The target was the ribosomal processing cysteine protease Prp, from the Terrabacteria group: MIQIRIREVDGHFIGLHFSGHAGSDEPGRDLICAAISSIAFGTLNALETMKPQQKLSVEENEIDIEVLNPDQVTDTILRTAYIQCETVRDQNQEFIQIKKEKVK

The starting binder was a nanobody of 119 residues: QVQLAETGGGLVQPGGARTLSCAASESISGMVVTGWYRQAPGKPRELVAEIFPRGSTKYGDSLKGRFTISRDNAANTVNLQMNNLAPEDTALYYCNAKKLEPGSIYNYWGQGTQVTVSS

A model of the two together, with the target as the first chain:
């Protein structure tokens, strides 16, 4: 199962975390993992291009984004990623779990 | 599938400098992260530095300021400039590239290049 966690402070999205595997097919053929990975890396690249100097981590089974200086641009980028993840989850609910967490 | 070849290791005196270079068999601009790790005897492999496709960098906690990662797209290399080397920097240095495949992030590793800082 893919775990997607959104971290929120005072109505701003400040973090996005991806972990796990969908297990909908074998590695290399898992379309659900491919879709979520594309959203994750697209979001990473958008932040790197438009609002660099965020905290980024990429490991084999884990992607984490932490926004160090939240503003309207970073919030829009992360909220768009959240909506895209929900779009994939809505027809794949057994493979994807999305949680929004208030922090601080 | 992706082959990584490290060069530039060797014996260095304390306070010295050295540049490591990693050549890739595929375009490094197509990787989602490229970088350097190191492993000293009896210790786990640790992050030294990594560079993202748009130029953002990340360094290991104790290495900031002495080491600089850069990418040369024309040569298709990822380079690590190491300054003010000390005996604790003695390790096997590995090039790493993370590539997005459908459904997975694959790690590719080089064979490693030894850097030895003699006391």

The site combined a helical surface, including target Phe41, Leu44, Glu48 and Thr49, with a strand carrying target Leu56 and Val58. All three of the nanobody's binding loops touched it: CDR1 through Val32 and Val33, CDR2 through Phe52 and Arg54 to Ser56, and CDR3 through Lys98, Leu100, Pro102 and Ile105.

Numbering runs sequentially along each chain, with no antibody scheme, and residues belong to the binder unless marked as the target's. Each design was compared with its parent, the best design up to that point. Every structure and outcome here was computed, and none was measured.

With p.Leu100Met/p.Ile105Val, the binder was predicted to bind about as strongly as its parent, which was retained. Both CDR3 positions still rested against target Phe41, while residue 105 exchanged target Ile63 for Glu60. The aromatic ring apparently accepted these similar nonpolar partners.

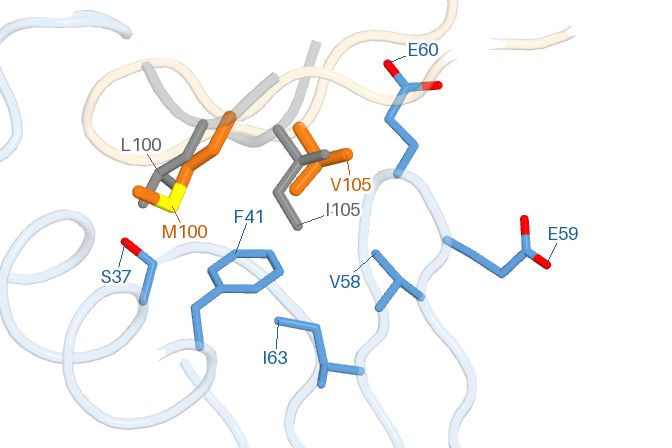
The p.Leu100Met/p.Ile105Val mutations near target Phe41, Glu60 and Ile63, with old side chains gray, new ones orange and target residues blue. Only one of the repeated predictions is pictured each time, with dashes for its possible hydrogen bonds; the description keeps to bonds found in a majority of the models.

For p.Ser104Leu/p.Ile105Arg, the predicted call was worse. Ser104 had only grazed target Pro27, whereas Ile105 had lain against target Phe41 and Ile63. The variant could not be placed reliably, so the cost of bringing a charge to that nonpolar patch remained an inference.

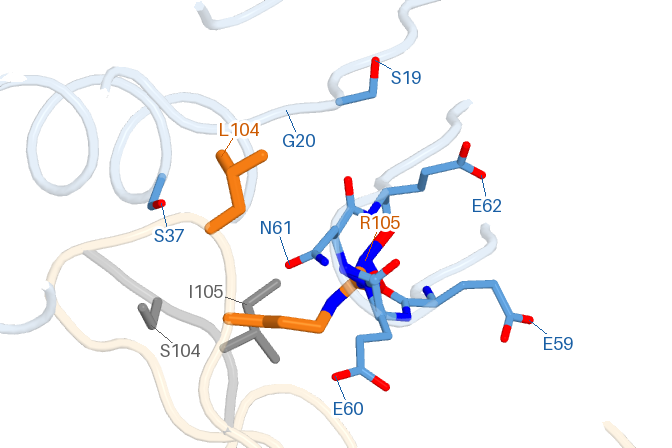
The p.Ser104Leu/p.Ile105Arg mutations near target Ser37, Glu59 and Glu60.

The mutant p.Phe52Tyr/p.Ser104Gly/p.Ile105Phe/p.Asn107Asp was classified as reducing predicted affinity, and its position on Prp was uncertain. Phe52 had sat among target Leu44, Leu56 and Val58, where a hydroxyl might fit poorly. Asn107 had skimmed target Glu60, which might repel aspartate. Neither explanation could be separated from the other mutations.

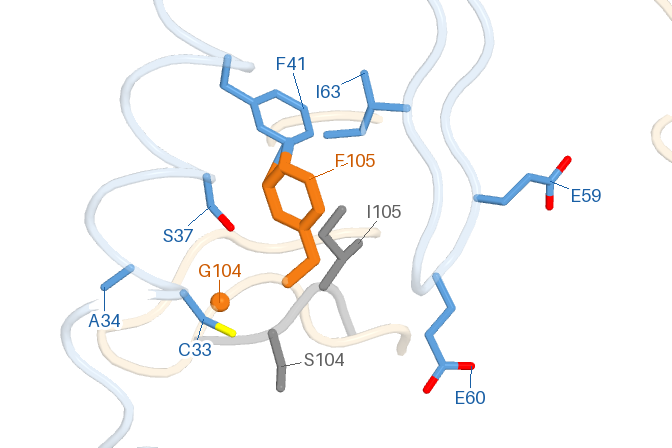
The p.Ser104Gly/p.Ile105Phe mutations near target Ser37, Phe41 and Ile63.

Against the target, p.Pro53Asn/p.Arg54Phe/p.Lys98Arg/p.Ile105Val was predicted to perform worse than the parent. No dependable complex emerged. Phenylalanine could not have reproduced the side-chain hydrogen bond from Arg54 to target Thr49, but removing proline's constraint or disturbing Lys98 against target Val58 could also have mattered.

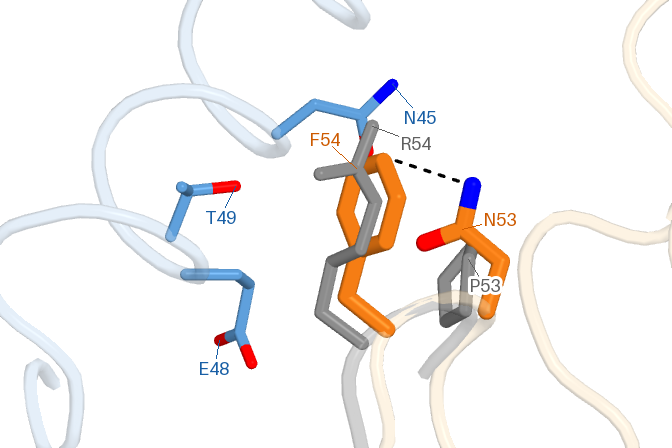
The p.Pro53Asn/p.Arg54Phe mutations near target Asn45, Glu48 and Thr49.

With p.Arg54Tyr/p.Ser56Thr, the binder was predicted to bind more strongly, and it became the parent. In CDR2, Tyr54 gave up the hydrogen bond to target Thr49 but spread across target Asn45, Glu48 and Thr49, keeping its backbone bond to that glutamate. Thr56 preserved serine's hydrogen bonds to target Glu48 and also reached target Leu56. Together, a broad ring and an extra methyl group seemed to add packing while sparing the bonds around the acid.

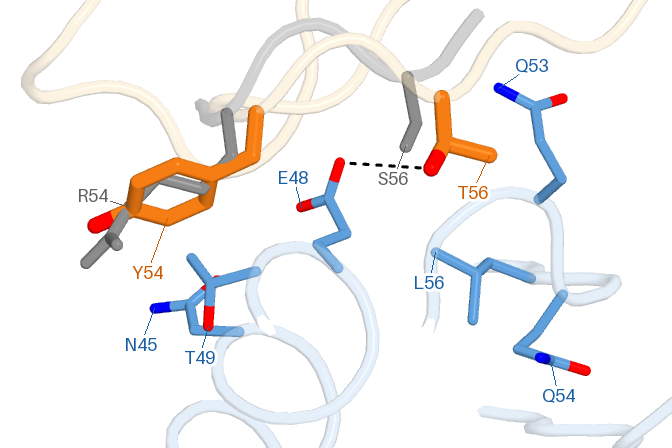
The p.Arg54Tyr/p.Ser56Thr mutations near target Asn45, Glu48, Thr49 and Leu56.

For p.Val32Leu/p.Gly103Met, the predicted call was far worse, with no trustworthy placement. Val32 had leaned on target Phe41, and Gly103 had lain close to target Cys33, Ala34 and Ser37. Both mutations added bulk where the surfaces already met, so crowding was a plausible cause.

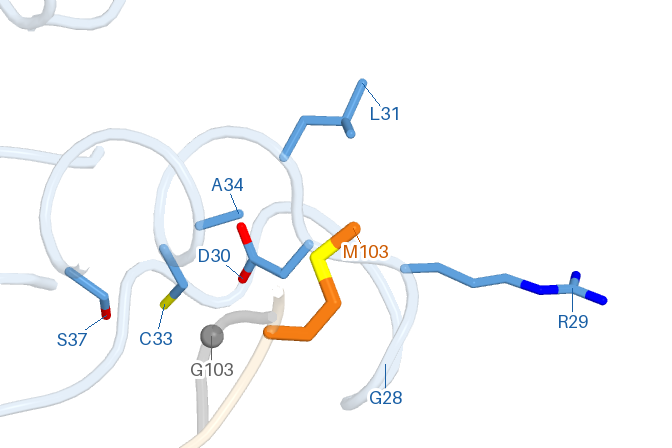
The p.Gly103Met mutation near target Cys33, Ala34 and Ser37.

The mutant p.Thr56Ile/p.Lys98Ala was classified as greatly reducing predicted affinity. Isoleucine lacked the hydroxyl with which Thr56 had bonded to target Glu48, and alanine removed most of the side chain that had met target Val58. Either loss might have contributed, although the new contacts could not be established.

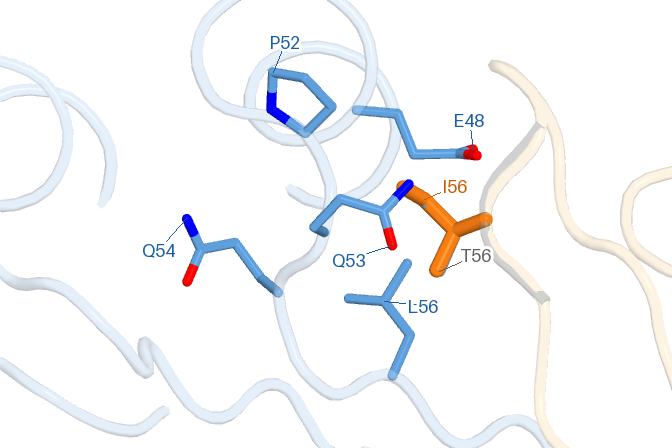
The p.Thr56Ile mutation, laid onto the earlier design's pose, near target Glu48 and Leu56.

Against the target, p.Phe52Gly/p.Pro102Asp was predicted to perform far worse than the parent, and its binding arrangement was unresolved. Glycine removed the ring that had covered target Leu44, Leu56 and Val58. Since Pro102 had only brushed target Ala34, the missing ring was the likelier cause, though it was not tested alone.

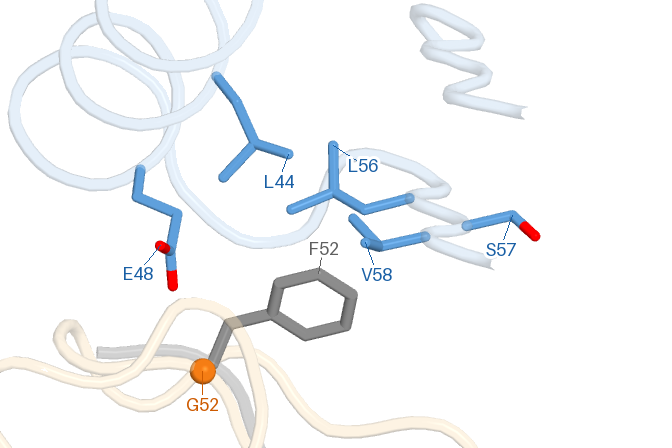
The p.Phe52Gly mutation, laid onto the earlier design's pose, near target Leu44, Leu56 and Val58.

For p.Ser104Arg/p.Asn107Ser, the predicted call was better, and both CDR3 mutations were carried forward. Where asparagine had scarcely reached target Glu60, Ser107 settled against it and formed a backbone hydrogen bond. Residue 104, previously without a steady partner, lightly touched target Pro27, and Lys98 gained contact with target Glu59. A smaller residue at 107 may have allowed a closer approach to this acidic stretch.

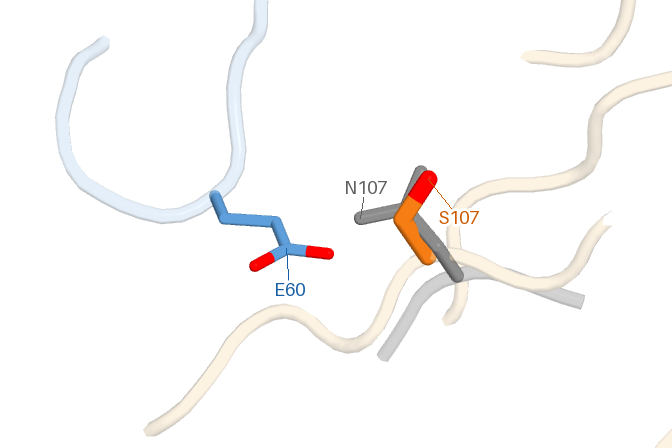
The p.Asn107Ser mutation beside target Glu60.

The mutant p.Phe52Val/p.Tyr54Met/p.Gly55Asp/p.Ile105Val was classified as sharply reducing predicted affinity. It removed the CDR2 rings that had met target Leu44 and Asn45, put an acid beside target Glu48, and shortened a partner of target Phe41. Lost packing and charge repulsion were reasonable suspects, but there was no reliable structure to distinguish them.

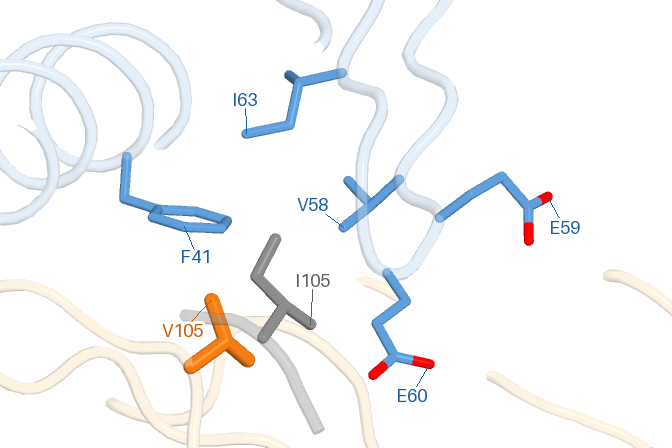
The p.Ile105Val mutation near target Phe41, Val58, Glu60 and Ile63.

Against the target, p.Pro53Gln/p.Pro102Phe was predicted to perform better than the parent and replaced it. Gln53, like proline, hardly touched target Asn45 and Glu48, while Phe102 made fuller contact with target Gly28. Elsewhere, Lys58 gained a hydrogen bond to the backbone of target Leu56, and Arg104 reached target His21. Removing the prolines may have let the loops adjust, since contacts changed beyond the mutated positions.

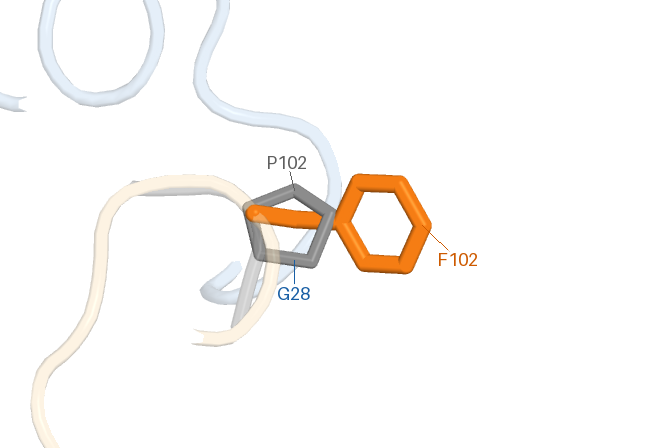
The p.Pro102Phe mutation beside target Gly28.

With p.Tyr54Lys/p.Gly103Ala, the binder was predicted to bind less strongly. Lys54 kept tyrosine's contacts with target Asn45 and Glu48, Ala103 pressed against target Cys33 and Ala34, and Gln53 gained a hydrogen bond to target Asn45. However, Gly55 lost its backbone bond to target Glu48. These mixed changes did not clearly explain the result.

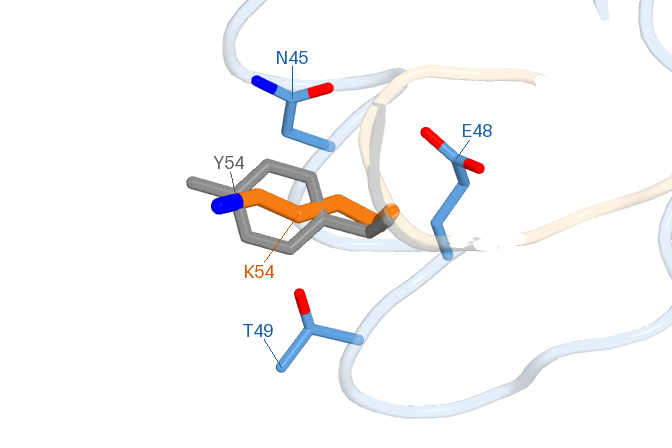
The p.Tyr54Lys mutation near target Asn45, Glu48 and Thr49.

For p.Thr56Ile/p.Arg104Gln, the predicted call was far worse. Ile56 retained the packing and backbone bond of threonine and added contact with target Pro52, but lost the side-chain hydrogen bond to target Glu48. Gln104 stayed against target Pro27 and hydrogen-bonded to target His21. The missing hydroxyl seemed the likelier problem, because covering a carboxylate while removing its bonding partner is usually costly.

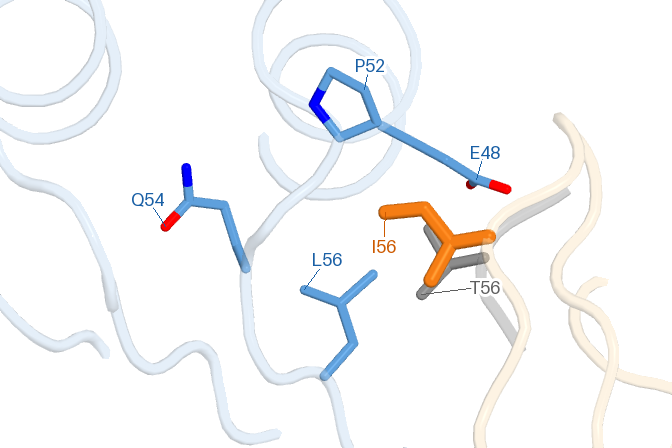
The p.Thr56Ile mutation near target Glu48, Pro52 and Leu56.

The mutant p.Tyr54His/p.Gly103Val was classified as greatly reducing predicted affinity. His54 preserved the contacts with target Asn45 and Glu48, and Val103 lodged against target Cys33 and Ala34. Meanwhile, Phe102 left target Gly28, Arg104 left target Pro27, and Val32 replaced Val33 against target Val58. The branched side chain at 103 may have displaced its neighbors.

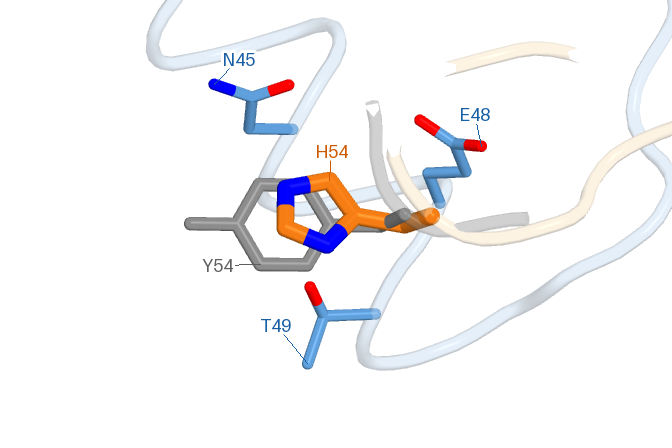
The p.Tyr54His mutation near target Asn45, Glu48 and Thr49.

Against the target, p.Gly30Thr/p.Gln53Arg/p.Phe102Asp/p.Ile105Val was predicted to perform better than the parent, and all four mutations were kept. Residue 30 still had no steady partner, residue 53 still skimmed target Asn45 and Glu48, and residue 102 still met target Gly28. Val105 retained target Phe41, Val58 and Glu60 but lost target Glu59 and Ile63. The contacts did not account for the gain.

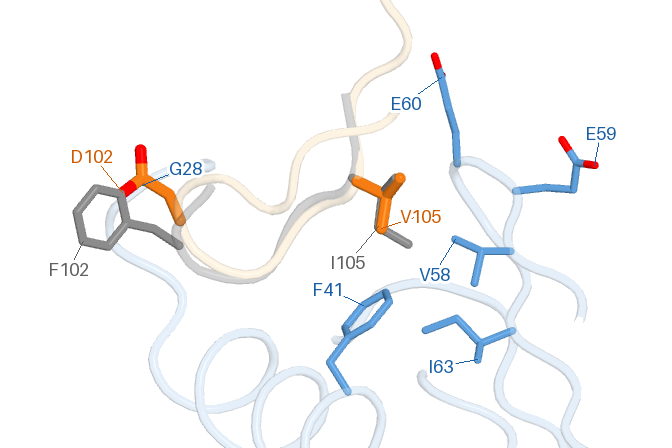
The p.Phe102Asp/p.Ile105Val mutations near target Gly28, Phe41, Val58 and Glu60.

With p.Tyr54Arg/p.Gly55His, the binder was predicted to bind less strongly. Arg54 recovered the hydrogen bond to target Thr49 but surrendered tyrosine's packing against target Asn45 and Thr49. His55 lost glycine's backbone bond to target Glu48. This fitted a preference for tyrosine followed by glycine, whose backbone can turn unusually tightly, without showing which mattered more.

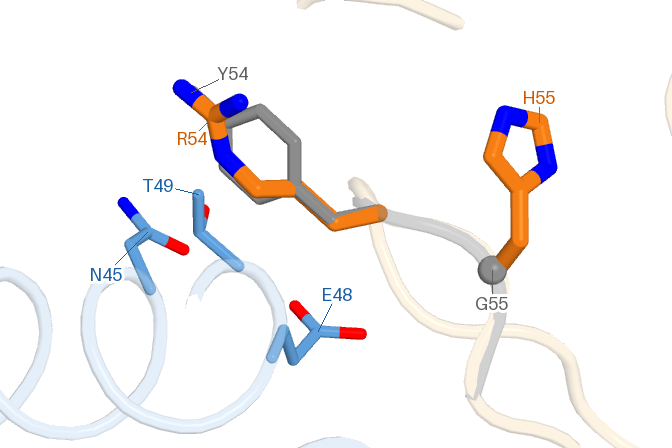
The p.Tyr54Arg/p.Gly55His mutations near target Asn45, Glu48 and Thr49.

For p.Thr56Ile/p.Leu100Phe/p.Arg104Pro/p.Ser107Met, the predicted call was far worse. Ile56 again lacked the side-chain bond to target Glu48, Met107 lost serine's hydrogen bonds to target Glu60, and Pro104 abandoned target His21 and Pro27. Phe52 also left target Val58, and Lys98 left target Glu59. Phe100 extended beyond target Phe41 to Ser37 and Ser38, and new hydrogen bonds formed to target Ser37 and Val58, but these apparently could not compensate.

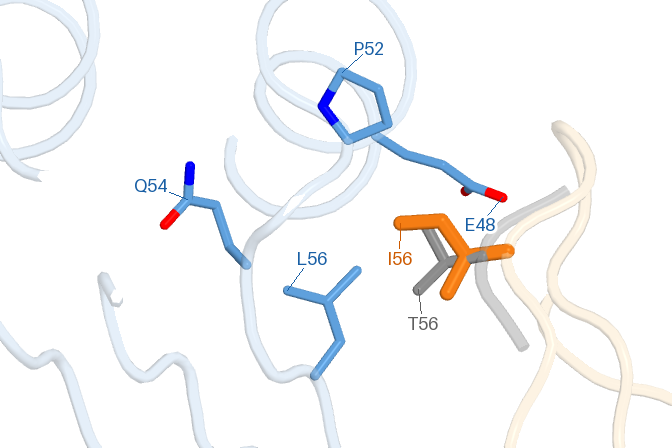
The p.Thr56Ile mutation near target Glu48, Pro52, Gln54 and Leu56.

The mutant p.Gly55Ser/p.Gly103Arg was classified as reducing predicted affinity. Arg103 met target Cys33 and Ala34, formed a salt bridge with target Asp30 and made a backbone bond to target Ser37. Yet Asp102 and Arg104 lost target Gly28 and Pro27, respectively, and Ser55 lost the backbone bond to target Glu48. Even attractive new contacts seemed unable to offset the disturbance of existing ones.

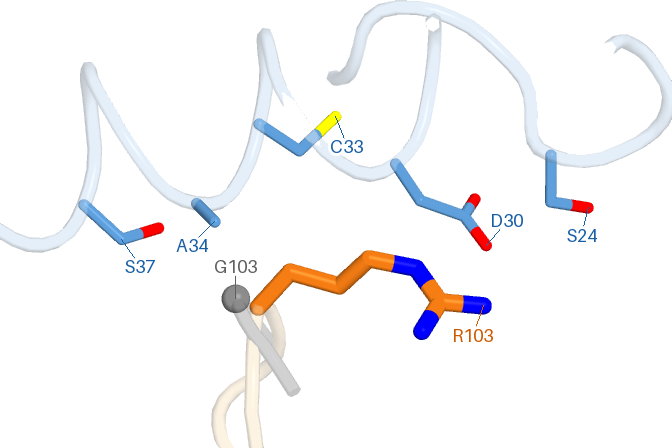
The p.Gly103Arg mutation near target Asp30, Cys33, Ala34 and Ser37.

Against the target, p.Lys58Leu/p.Gly103Val was predicted to perform worse than the parent. Leu58 touched target Leu56 but could not supply lysine's hydrogen bond to its backbone. Val103 again met target Cys33 and Ala34, while Asp102 lost target Gly28 and Arg104 lost target His21, suggesting another shift in CDR3. A new backbone bond from Tyr54 to target Lys51 did not rescue the design.

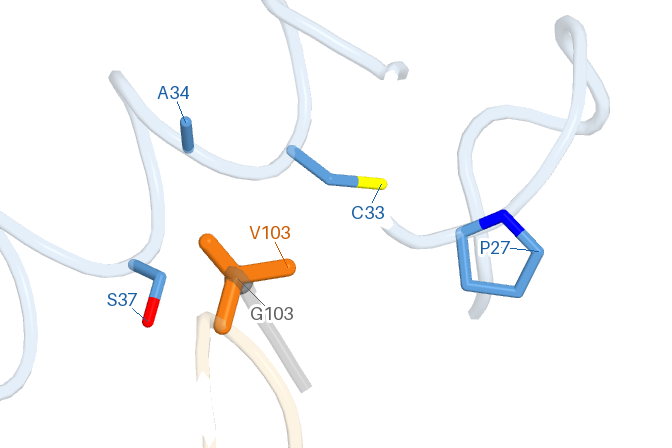
The p.Gly103Val mutation near target Pro27, Cys33, Ala34 and Ser37.

The best design overall differed from the start by p.Gly30Thr/p.Pro53Arg/p.Arg54Tyr/p.Ser56Thr/p.Pro102Asp/p.Ser104Arg/p.Ile105Val/p.Asn107Ser. It was predicted to be far better than the starting binder, and its interface was modelled with confidence.

Its sequence was: QVQLAETGGGLVQPGGARTLSCAASESISTMVVTGWYRQAPGKPRELVAEIFRYGTTKYGDSLKGRFTISRDNAANTVNLQMNNLAPEDTALYYCNAKKLEDGRVYSYWGQGTQVTVSS

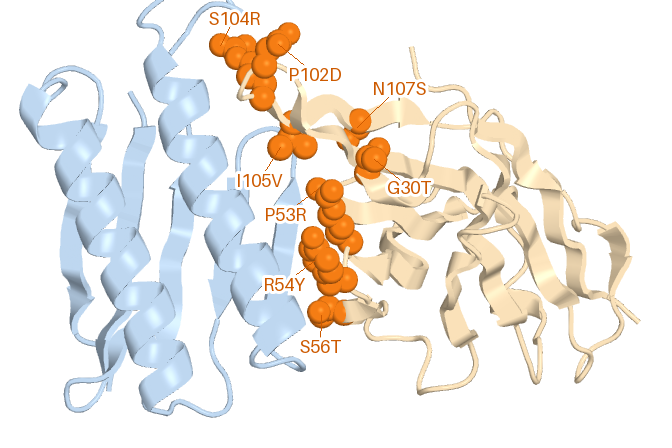
The whole final complex, with the target pale blue, the binder pale orange and side chains that differ from the start as orange spheres.

Because mutations always came in groups, the preferences at single positions were inferences. In CDR2, the predictions favored Phe52 against target Leu44, Leu56 and Val58, and Tyr54 across the target helix. They favored surrounding target Glu48 with backbone hydrogen bonds from residues 54 to 56, with glycine at 55 and a small hydroxyl-bearing side chain at 56. Nearby, Lys58 supplied a hydrogen bond to the target strand.

Elsewhere, the predictions favored modest nonpolar side chains at 32, 100 and 105 around target Phe41, with Val33 and Lys98 against target Val58. Ser107 suited target Glu60, and the long Arg104 reached target His21 and Pro27. Positions 53 and 102 accepted quite different residues. The changes to avoid were isoleucine at 56 and replacements of Phe52, Gly55 or Gly103: every design carrying one was predicted to bind less well, even when the new side chain added contacts.